Designing a minibinder against very short patch repair endonuclease

The target was a very short patch repair endonuclease from the Terrabacteria group, possibly a single domain of the protein. Enzymes of this family nick DNA beside T:G mismatches.

Target sequence: MRANRGISRREVLFRRALWRAGVRGYRVQTRLPGRPDITFPALRLVVFVNGCFWHRCPVCQPRLPAANAEFWSAKFRENRRRDEEARANLQAAGWDVVTVWEHEIRPDPSQRALELATMIRSRRLTHSAGTDA

Starting binder, 75 residues: DMTLEEARELAKKKGLEKVLELLEKHGLSEAIKVDVIWLAAYNGADPAIEYFRIEAGVSKEVMKEFEKILEEVEQ

Predicted starting complex, target first:
């Protein structure tokens, strides 16, 4: 495990797929509320790449561990609180917040990366047109 | 809550027999075995590995063996 603290395999997997899909002009690990994994400053867009187990994906509805249940429940409660606070702060500051869930990118991030790339390309065309007009 | 018997059936269905064998070999509790099998089956290797690192209290060698088996299953 060579990753910096806060960089995960799912984040690396997704960023590489974005790069292959032609997405450029983003920053990583920015100092914004919640420290988004990927930031597009020109679009005021942030992306969180969330582990489904850790962040309690509403689609996966991961099981609560049976072992050491009080520890895990408290850990998940705090993660949820931090996530909600970060989203609220980012939105209040005018950022769009996108969540990419681990189940959407494992084992293959390609489809989700292409979906995000399409969204970014569309916003860039609209943003550029609005700015130039 | 999932029983150990149900976890064994899930392991069979999801190709996690070697994972379960490792857990049994090292005498992990029923709760940890159920948790690991469920996580590996439905949430993938990464959360199962991180859960195991926190809960299992095994040697580095056992931890590496666990990671290797899970990475092989995920392929």
């Amino acid at each position: 495990m060579r990753a910096n603290r806060g960089i995960s395999r799912r984040e690396v997997l997704f960023r590489r797929a974005l790069w292959r899909a032609g997405v450029r002009g983003y920053r990583v690990q920015t100092r914004l509320p919640g420290r988004p994994d990927i930031t597009f400053p020109a679009l005021r867009l942030v992306v969180f790449v969330n582990g489904c187990f850790w962040h309690r994906c509403p689609v996966c509805q991961p099981r609560l561990p049976a072992a050491n249940a009080e520890f895990w429940s408290a850990k998940f409660r705090e993660n949820r609180r931090r996530d909600e606070e970060a989203r609220a702060n980012l939105q209040a500051a005018g950022w769009d917040v996108v969540t990419v869930w681990e189940h959407e990118i494992r084992p293959d991030p390609s489809q989700r990366a292409l979906e995000l790339a399409t969204m970014i390309r569309s916003r860039r065309l609209t943003h550029s047109a609005g700015t130039d007009a | 809550d999932m029983t150990l018997e149900e976890a064994r059936e899930l392991a069979k269905k999801k190709g996690l027999e070697k994972v379960l064998e490792l857990l049994e070999k090292h005498g992990l509790s029923e709760a940890i075995k159920v948790d690991v099998i469920w996580l590996a089956a439905y949430n993938g290797a990464d959360p199962a590995i991180e859960y195991f690192r926190i809960e299992a209290g095994v040697s580095k060698e056992v931890m590496k063996e666990f990671e290797k088996i899970l990475e092989e299953v995920e392929q």

The site included the target's helical residues R9, C52, F53, W54, F71 and W72, a loop spanning C60 to N68, and R106 in another loop. The binder met it mainly through helices 3 and 4. All structures and binding outcomes here were computed by a prediction model rather than measured.

Trial 1 was E17T+Y42A+N43F. Binder E17 in helix 2 and Y42 in helix 3 had no steady contact, while N43 only grazed target C52, F53, P62, E102 and R106. The combination was expected to enhance affinity and became the running best. F43 settled against target C52, F53, C60 and P62, and binder W38 now reached F53 too. Covering this nonpolar patch with a ring probably helped, although the substitutions were not tested separately.

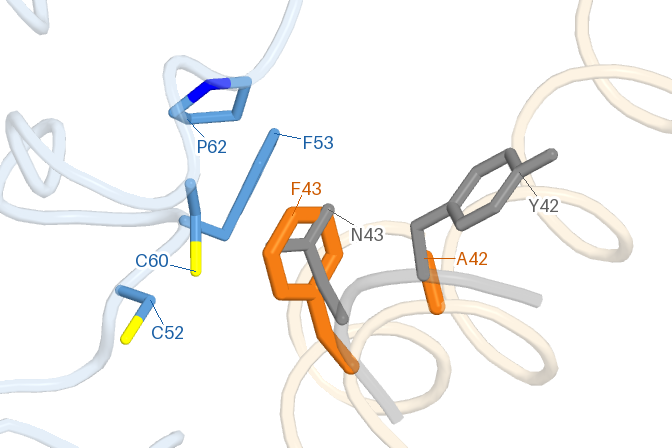
Binder N43F and Y42A by target C52, F53, C60 and P62, with old side chains gray, new ones orange and target residues blue. Each close-up shows one of several predicted models, with close polar atoms joined by dashes; the text counts only contacts that most of the models share.

Trial 2, E50K, reversed the charge of a helix 4 residue lying against target W54. It was predicted to be very harmful. Lysine still touched W54, but the binder shifted and its D46 lost a salt bridge to target R9. A positive charge may have been unwelcome near the target's arginine-rich N-terminal region.

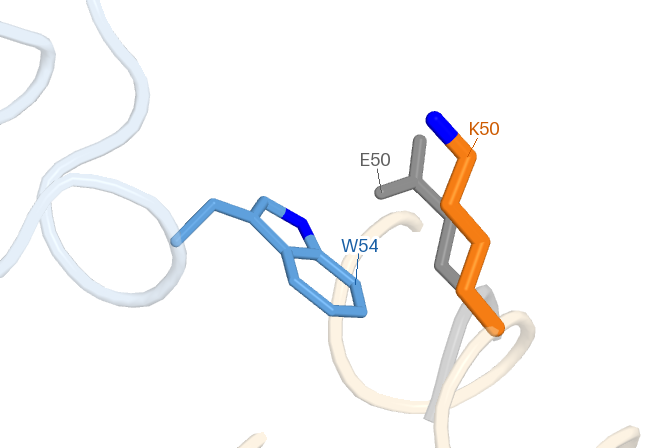
Binder E50K beside target W54.

Trial 3, F43W, enlarged the ring resting on target C52, F53, C60 and P62. This was expected to reduce affinity. Tryptophan kept those partners, but binder A31 lost contact with target A66, suggesting that the extra bulk disturbed the seating of helix 3.

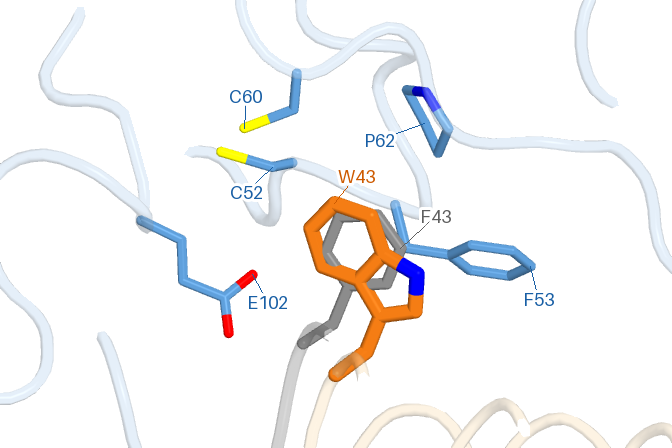
Binder F43W among target C52, F53, C60, P62 and E102.

Trial 4 made R53K in helix 4, where the arginine had no lasting target contact. The prediction was neutral, and the substitution was not kept. Lysine also found no partner, and preserving the charge presumably left little changed.

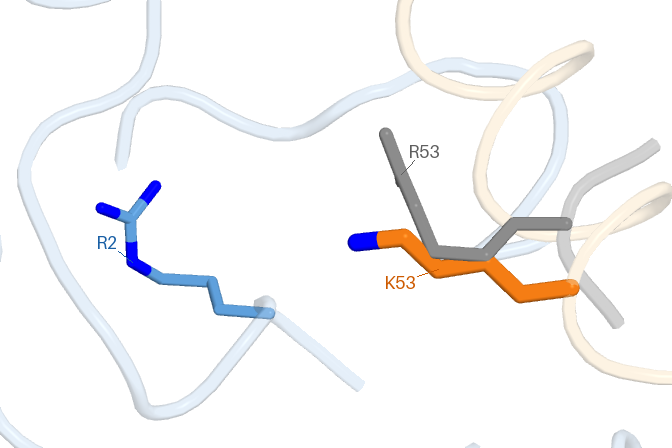
Binder R53K with target R2.

Trial 5 was L39Q+E71D. Binder L39 in helix 3 lay against target F53, while E71 in helix 5 packed against target R9 and formed a salt bridge with it. The pair was expected to reduce affinity sharply, and the binder could not be placed reliably. A polar amide beside an aromatic ring, a shorter reach toward arginine, or both could have been responsible.

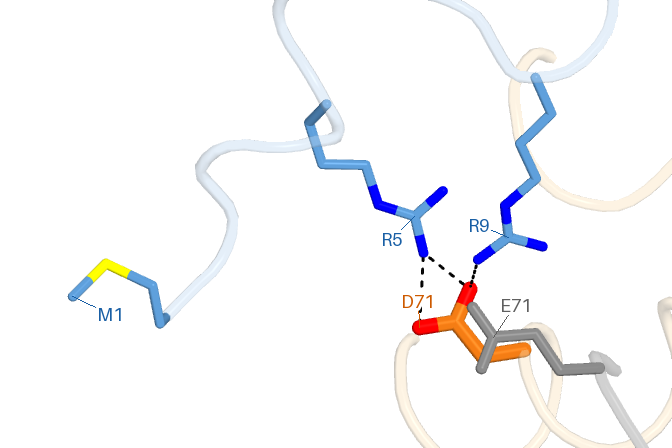
Binder E71D with target M1, R5 and R9.

Trial 6, P47T, replaced a helix 4 proline touching target F53. Predicted to be very helpful, it joined the running best. Threonine contacted both F53 and W54 of the target. Its small branched shape may have fitted these rings well, with a hydroxyl suited to the polar groups nearby.

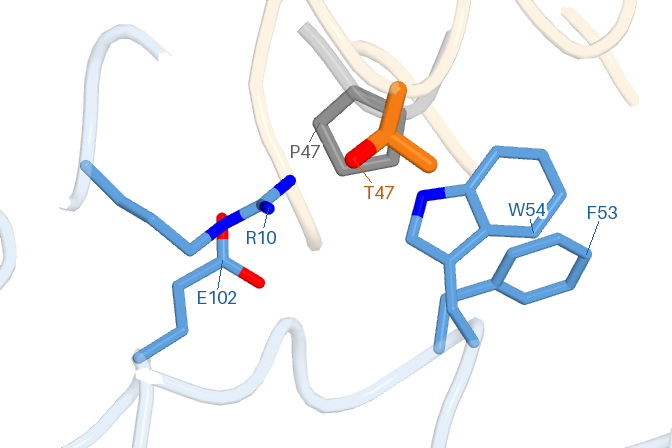
Binder P47T among target R10, F53, W54 and E102.

Trial 7 was V34W+E50Q+E55D. Binder V34 in helix 3 brushed target R63, and E50 lay on W54. Binder E55 in helix 4 touched target A67 and N68 and hydrogen-bonded to W72. The set was predicted to be harmful. W34 found no steady partner, Q50 stayed on W54, and D55 hydrogen-bonded to N68 and W72 while packing against the latter. Binder E74 lost its salt bridge to target R9, a possible cost that could not be traced to any one substitution.

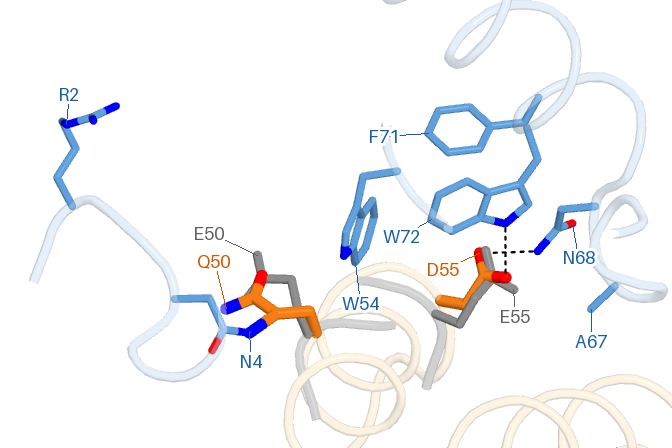
Binder E55D and E50Q with target W54, A67, N68, F71 and W72.

Trial 8, E50R, again changed the glutamate on target W54. A large reduction in affinity was expected, and no dependable binding arrangement emerged. Together with E50K, this pointed to positive charge as the likely problem.

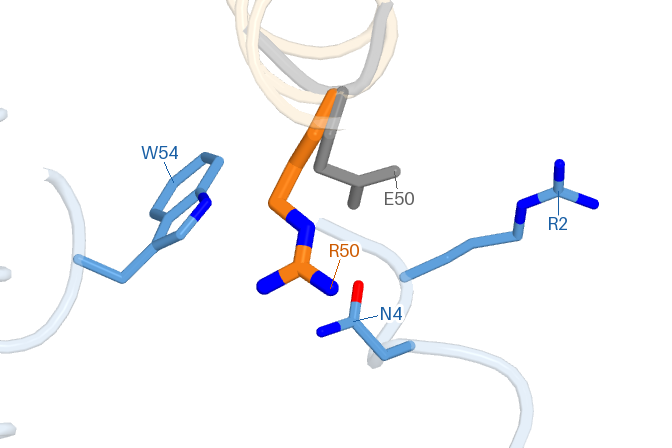
Binder E50R overlaid on the earlier pose, with target R2, N4 and W54.

Trial 9, E71R, replaced the helix 5 glutamate salt-bridged to target R9. It was predicted to be very harmful, leaving the binder's position uncertain. An attraction had probably become a repulsion between arginines.

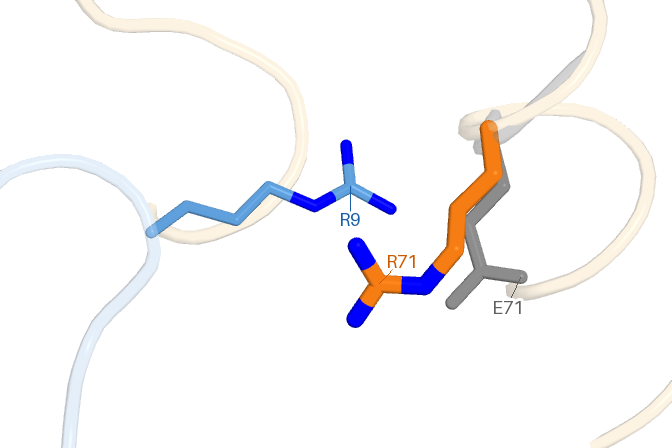
Binder E71R overlaid on the earlier pose beside target R9.

Trial 10, E6D+E71R, changed that same partner of target R9 along with a helix 1 residue lacking steady contact. Affinity was again expected to fall steeply, with no reliable placement. The charge reversal alone seemed sufficient, and E6D did not rescue it.

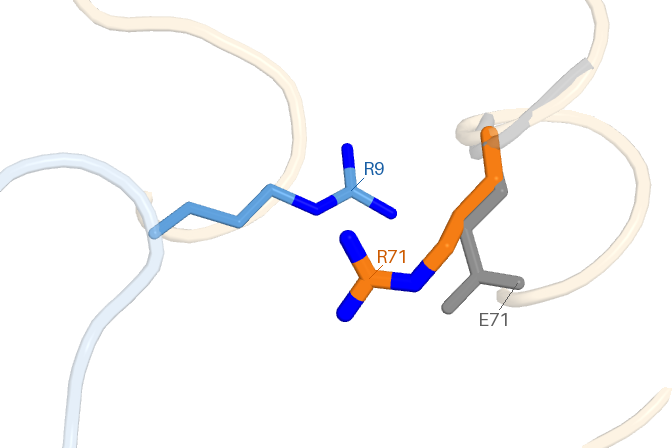
Binder E71R and target R9, with the variant superimposed on the earlier pose.

Trial 11 was F43L. In the running best, F43 touched target C52, F53 and P62 and had a backbone hydrogen bond with R106. Leucine was predicted to be harmful. It kept that bond but packed against F53 and C60. Binder W38 moved from target F53 to P62, binder T47 traded W54 packing for a hydrogen bond to E102, and binder E50 gained a salt bridge to R10 as D35 lost its bridge to R63. The smaller side chain apparently covered the patch less well.

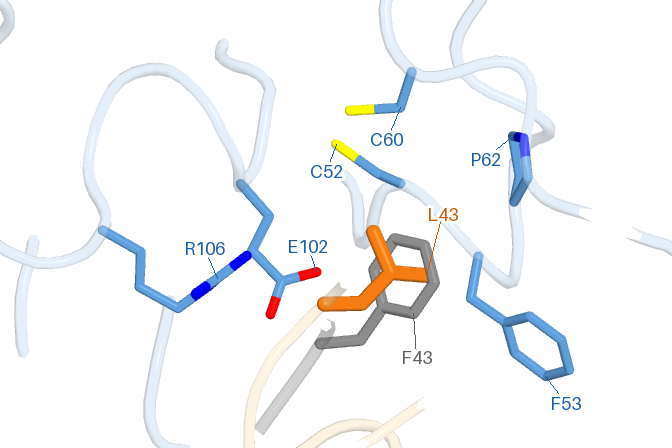
Binder F43L among target C52, F53, C60, P62, E102 and R106.

Trial 12, F43R+I54L, altered the same phenylalanine and a helix 4 isoleucine nestled against target W54, F71 and W72. The pair was expected to reduce affinity greatly. R43 kept the backbone bond but packed only against C60, and L54 lost F71. Poorer nonpolar coverage at either position could have contributed.

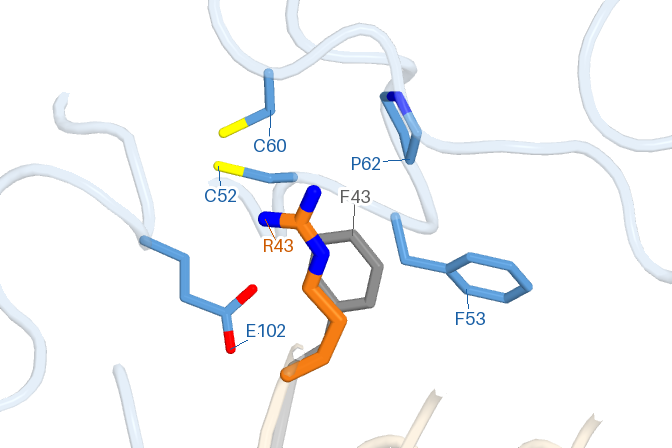
Binder F43R among target C52, F53, C60, P62 and E102.

Trial 13, I32E, changed a helix 3 residue that just skimmed target A67. It was predicted to be harmless but brought no gain and was not kept. Glutamate made equally faint contact, so this position was probably too peripheral to matter much.

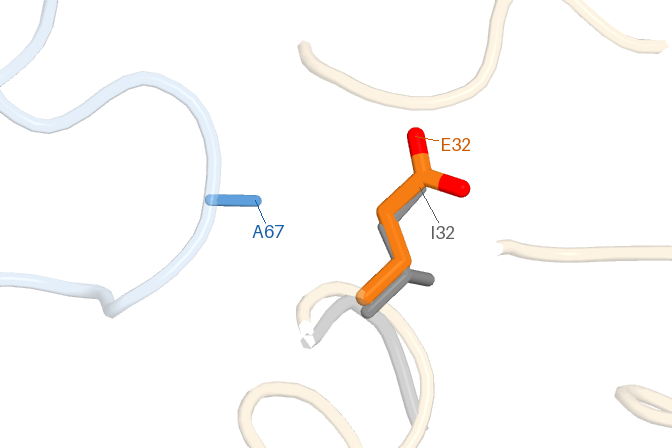
Binder I32E beside target A67.

Trial 14 was D35E+Y51L+E74K. Binder D35 in helix 3 salt-bridged to target R63, touched P65 and A66, and hydrogen-bonded to the backbone of A66 and A67. Binder Y51 in helix 4 lay against target P65 and W72, while E74 in helix 5 paired with target R9 and R106. The prediction was severe harm, with no trustworthy bound structure. Lengthening the aspartate, removing the ring and reversing a charge were all plausible causes.

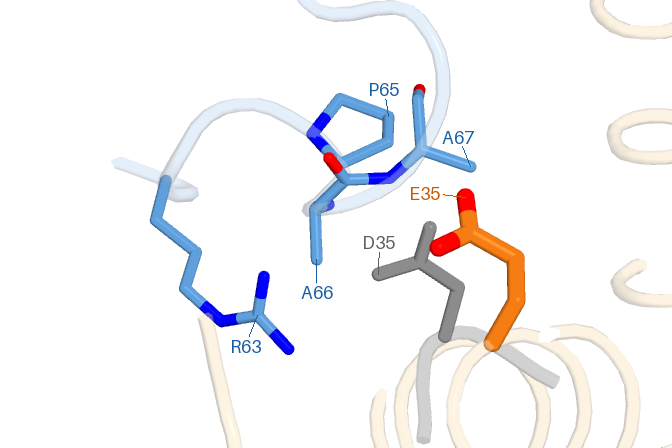
Binder D35E overlaid on the earlier pose, with target R63, P65, A66 and A67.

Trial 15, E50N+Y51R+E55D, changed the face of helix 4 that met target W54, P65, A67, N68 and W72. It was expected to reduce affinity strongly, and the new contacts could not be established. Putting a charge in place of the tyrosine ring may have spoiled packing, though its effect was not isolated.

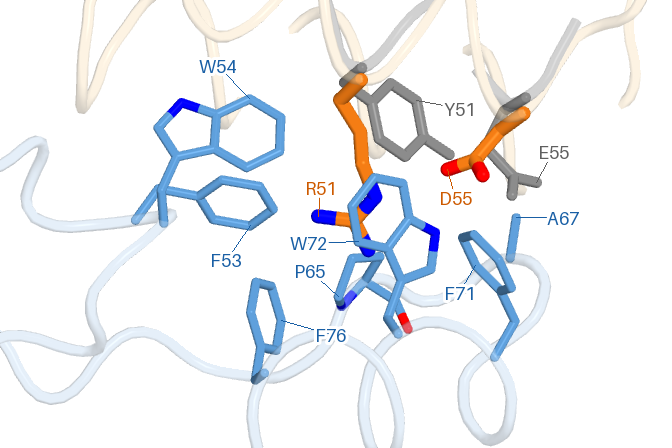
Binder E55D and Y51R overlaid on the earlier pose, with target residues including P65, A67, F71 and W72.

Trial 16 was D35S+L39F+D46L. Binder D35 held the target loop around A66, L39 touched target F53, and D46 in helix 4 lay against target R9. Together they were predicted to be very harmful, and no convincing complex formed. Losing two acids near target arginines, or crowding F53, might explain this.

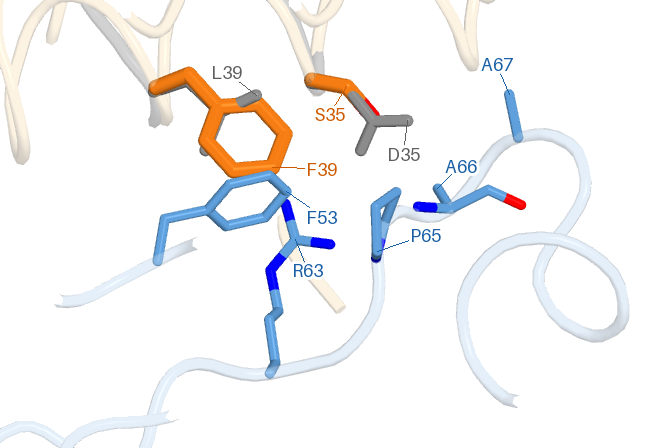
Binder D35S and L39F overlaid on the earlier pose, with target F53, R63, P65, A66 and A67.

Trial 17, T47I, replaced the threonine against target F53 and W54. A large loss of affinity was expected. Isoleucine touched both rings too, so the contacts did not explain the result. With proline also faring poorly, threonine's combination of small size and a hydroxyl may have mattered.

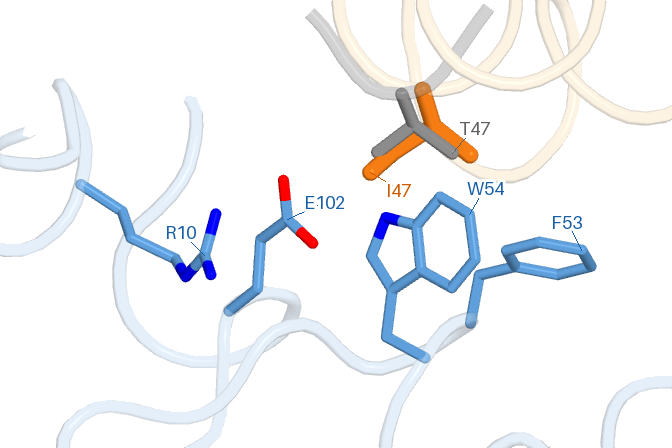
Binder T47I among target R10, F53, W54 and E102.

Trial 18 was L39I+V73A. Binder L39 rested on target F53, and V73 in helix 5 had no steady contact. The pair was expected to enhance affinity and was kept. I39 remained on F53, A73 found no partner, and binder D35 lost its salt bridge to target R63. These contacts offered no clear reason for the gain, and neither substitution could be credited alone.

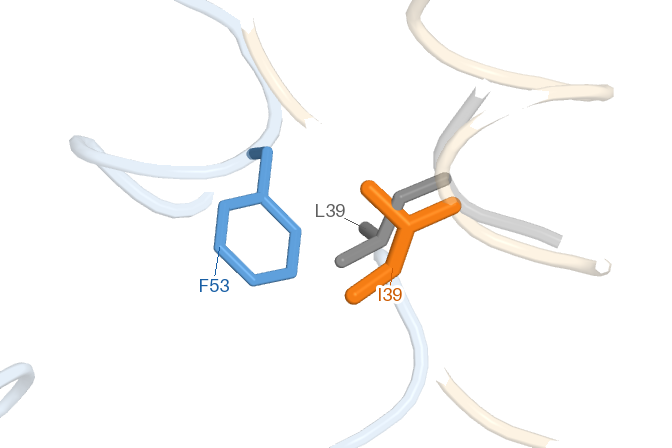
Binder L39I beside target F53.

The best design overall carried E17T+L39I+Y42A+N43F+P47T+V73A. It had a confidently modelled interface and was expected to bind far better than the start.

Final sequence: DMTLEEARELAKKKGLTKVLELLEKHGLSEAIKVDVIWIAAAFGADTAIEYFRIEAGVSKEVMKEFEKILEEAEQ

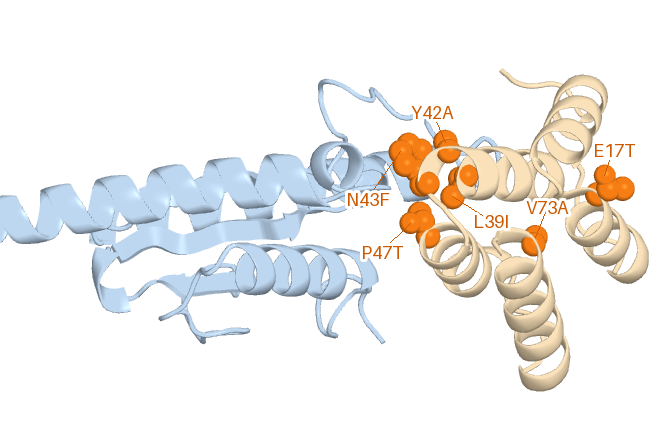
The final complex, with the target pale blue, the binder pale orange and side chains differing from the start as orange spheres.

The predictions favored closely fitted packing over the target's aromatic residues. At binder position 43, phenylalanine suited the patch of target C52, F53, C60 and P62 better than tryptophan or leucine. At 47, threonine suited target F53 and W54 far better than proline or isoleucine. Binder W38 and a branched aliphatic residue at 39 also covered target F53, while binder Y51 and I54 supplied a ring and a nonpolar side chain around target W72.

Around that core, the favored designs kept acidic residues: binder D35 at the target loop backbone, E55 bonded to target W72, E50 on target W54, and D46, E71 and E74 toward target R9. The clearest thing to avoid was positive charge at binder positions 50 and 71. Support for the other acids, and for the choices at 39, 51 and 54, came only from contacts and combined substitutions, and W38 was never varied.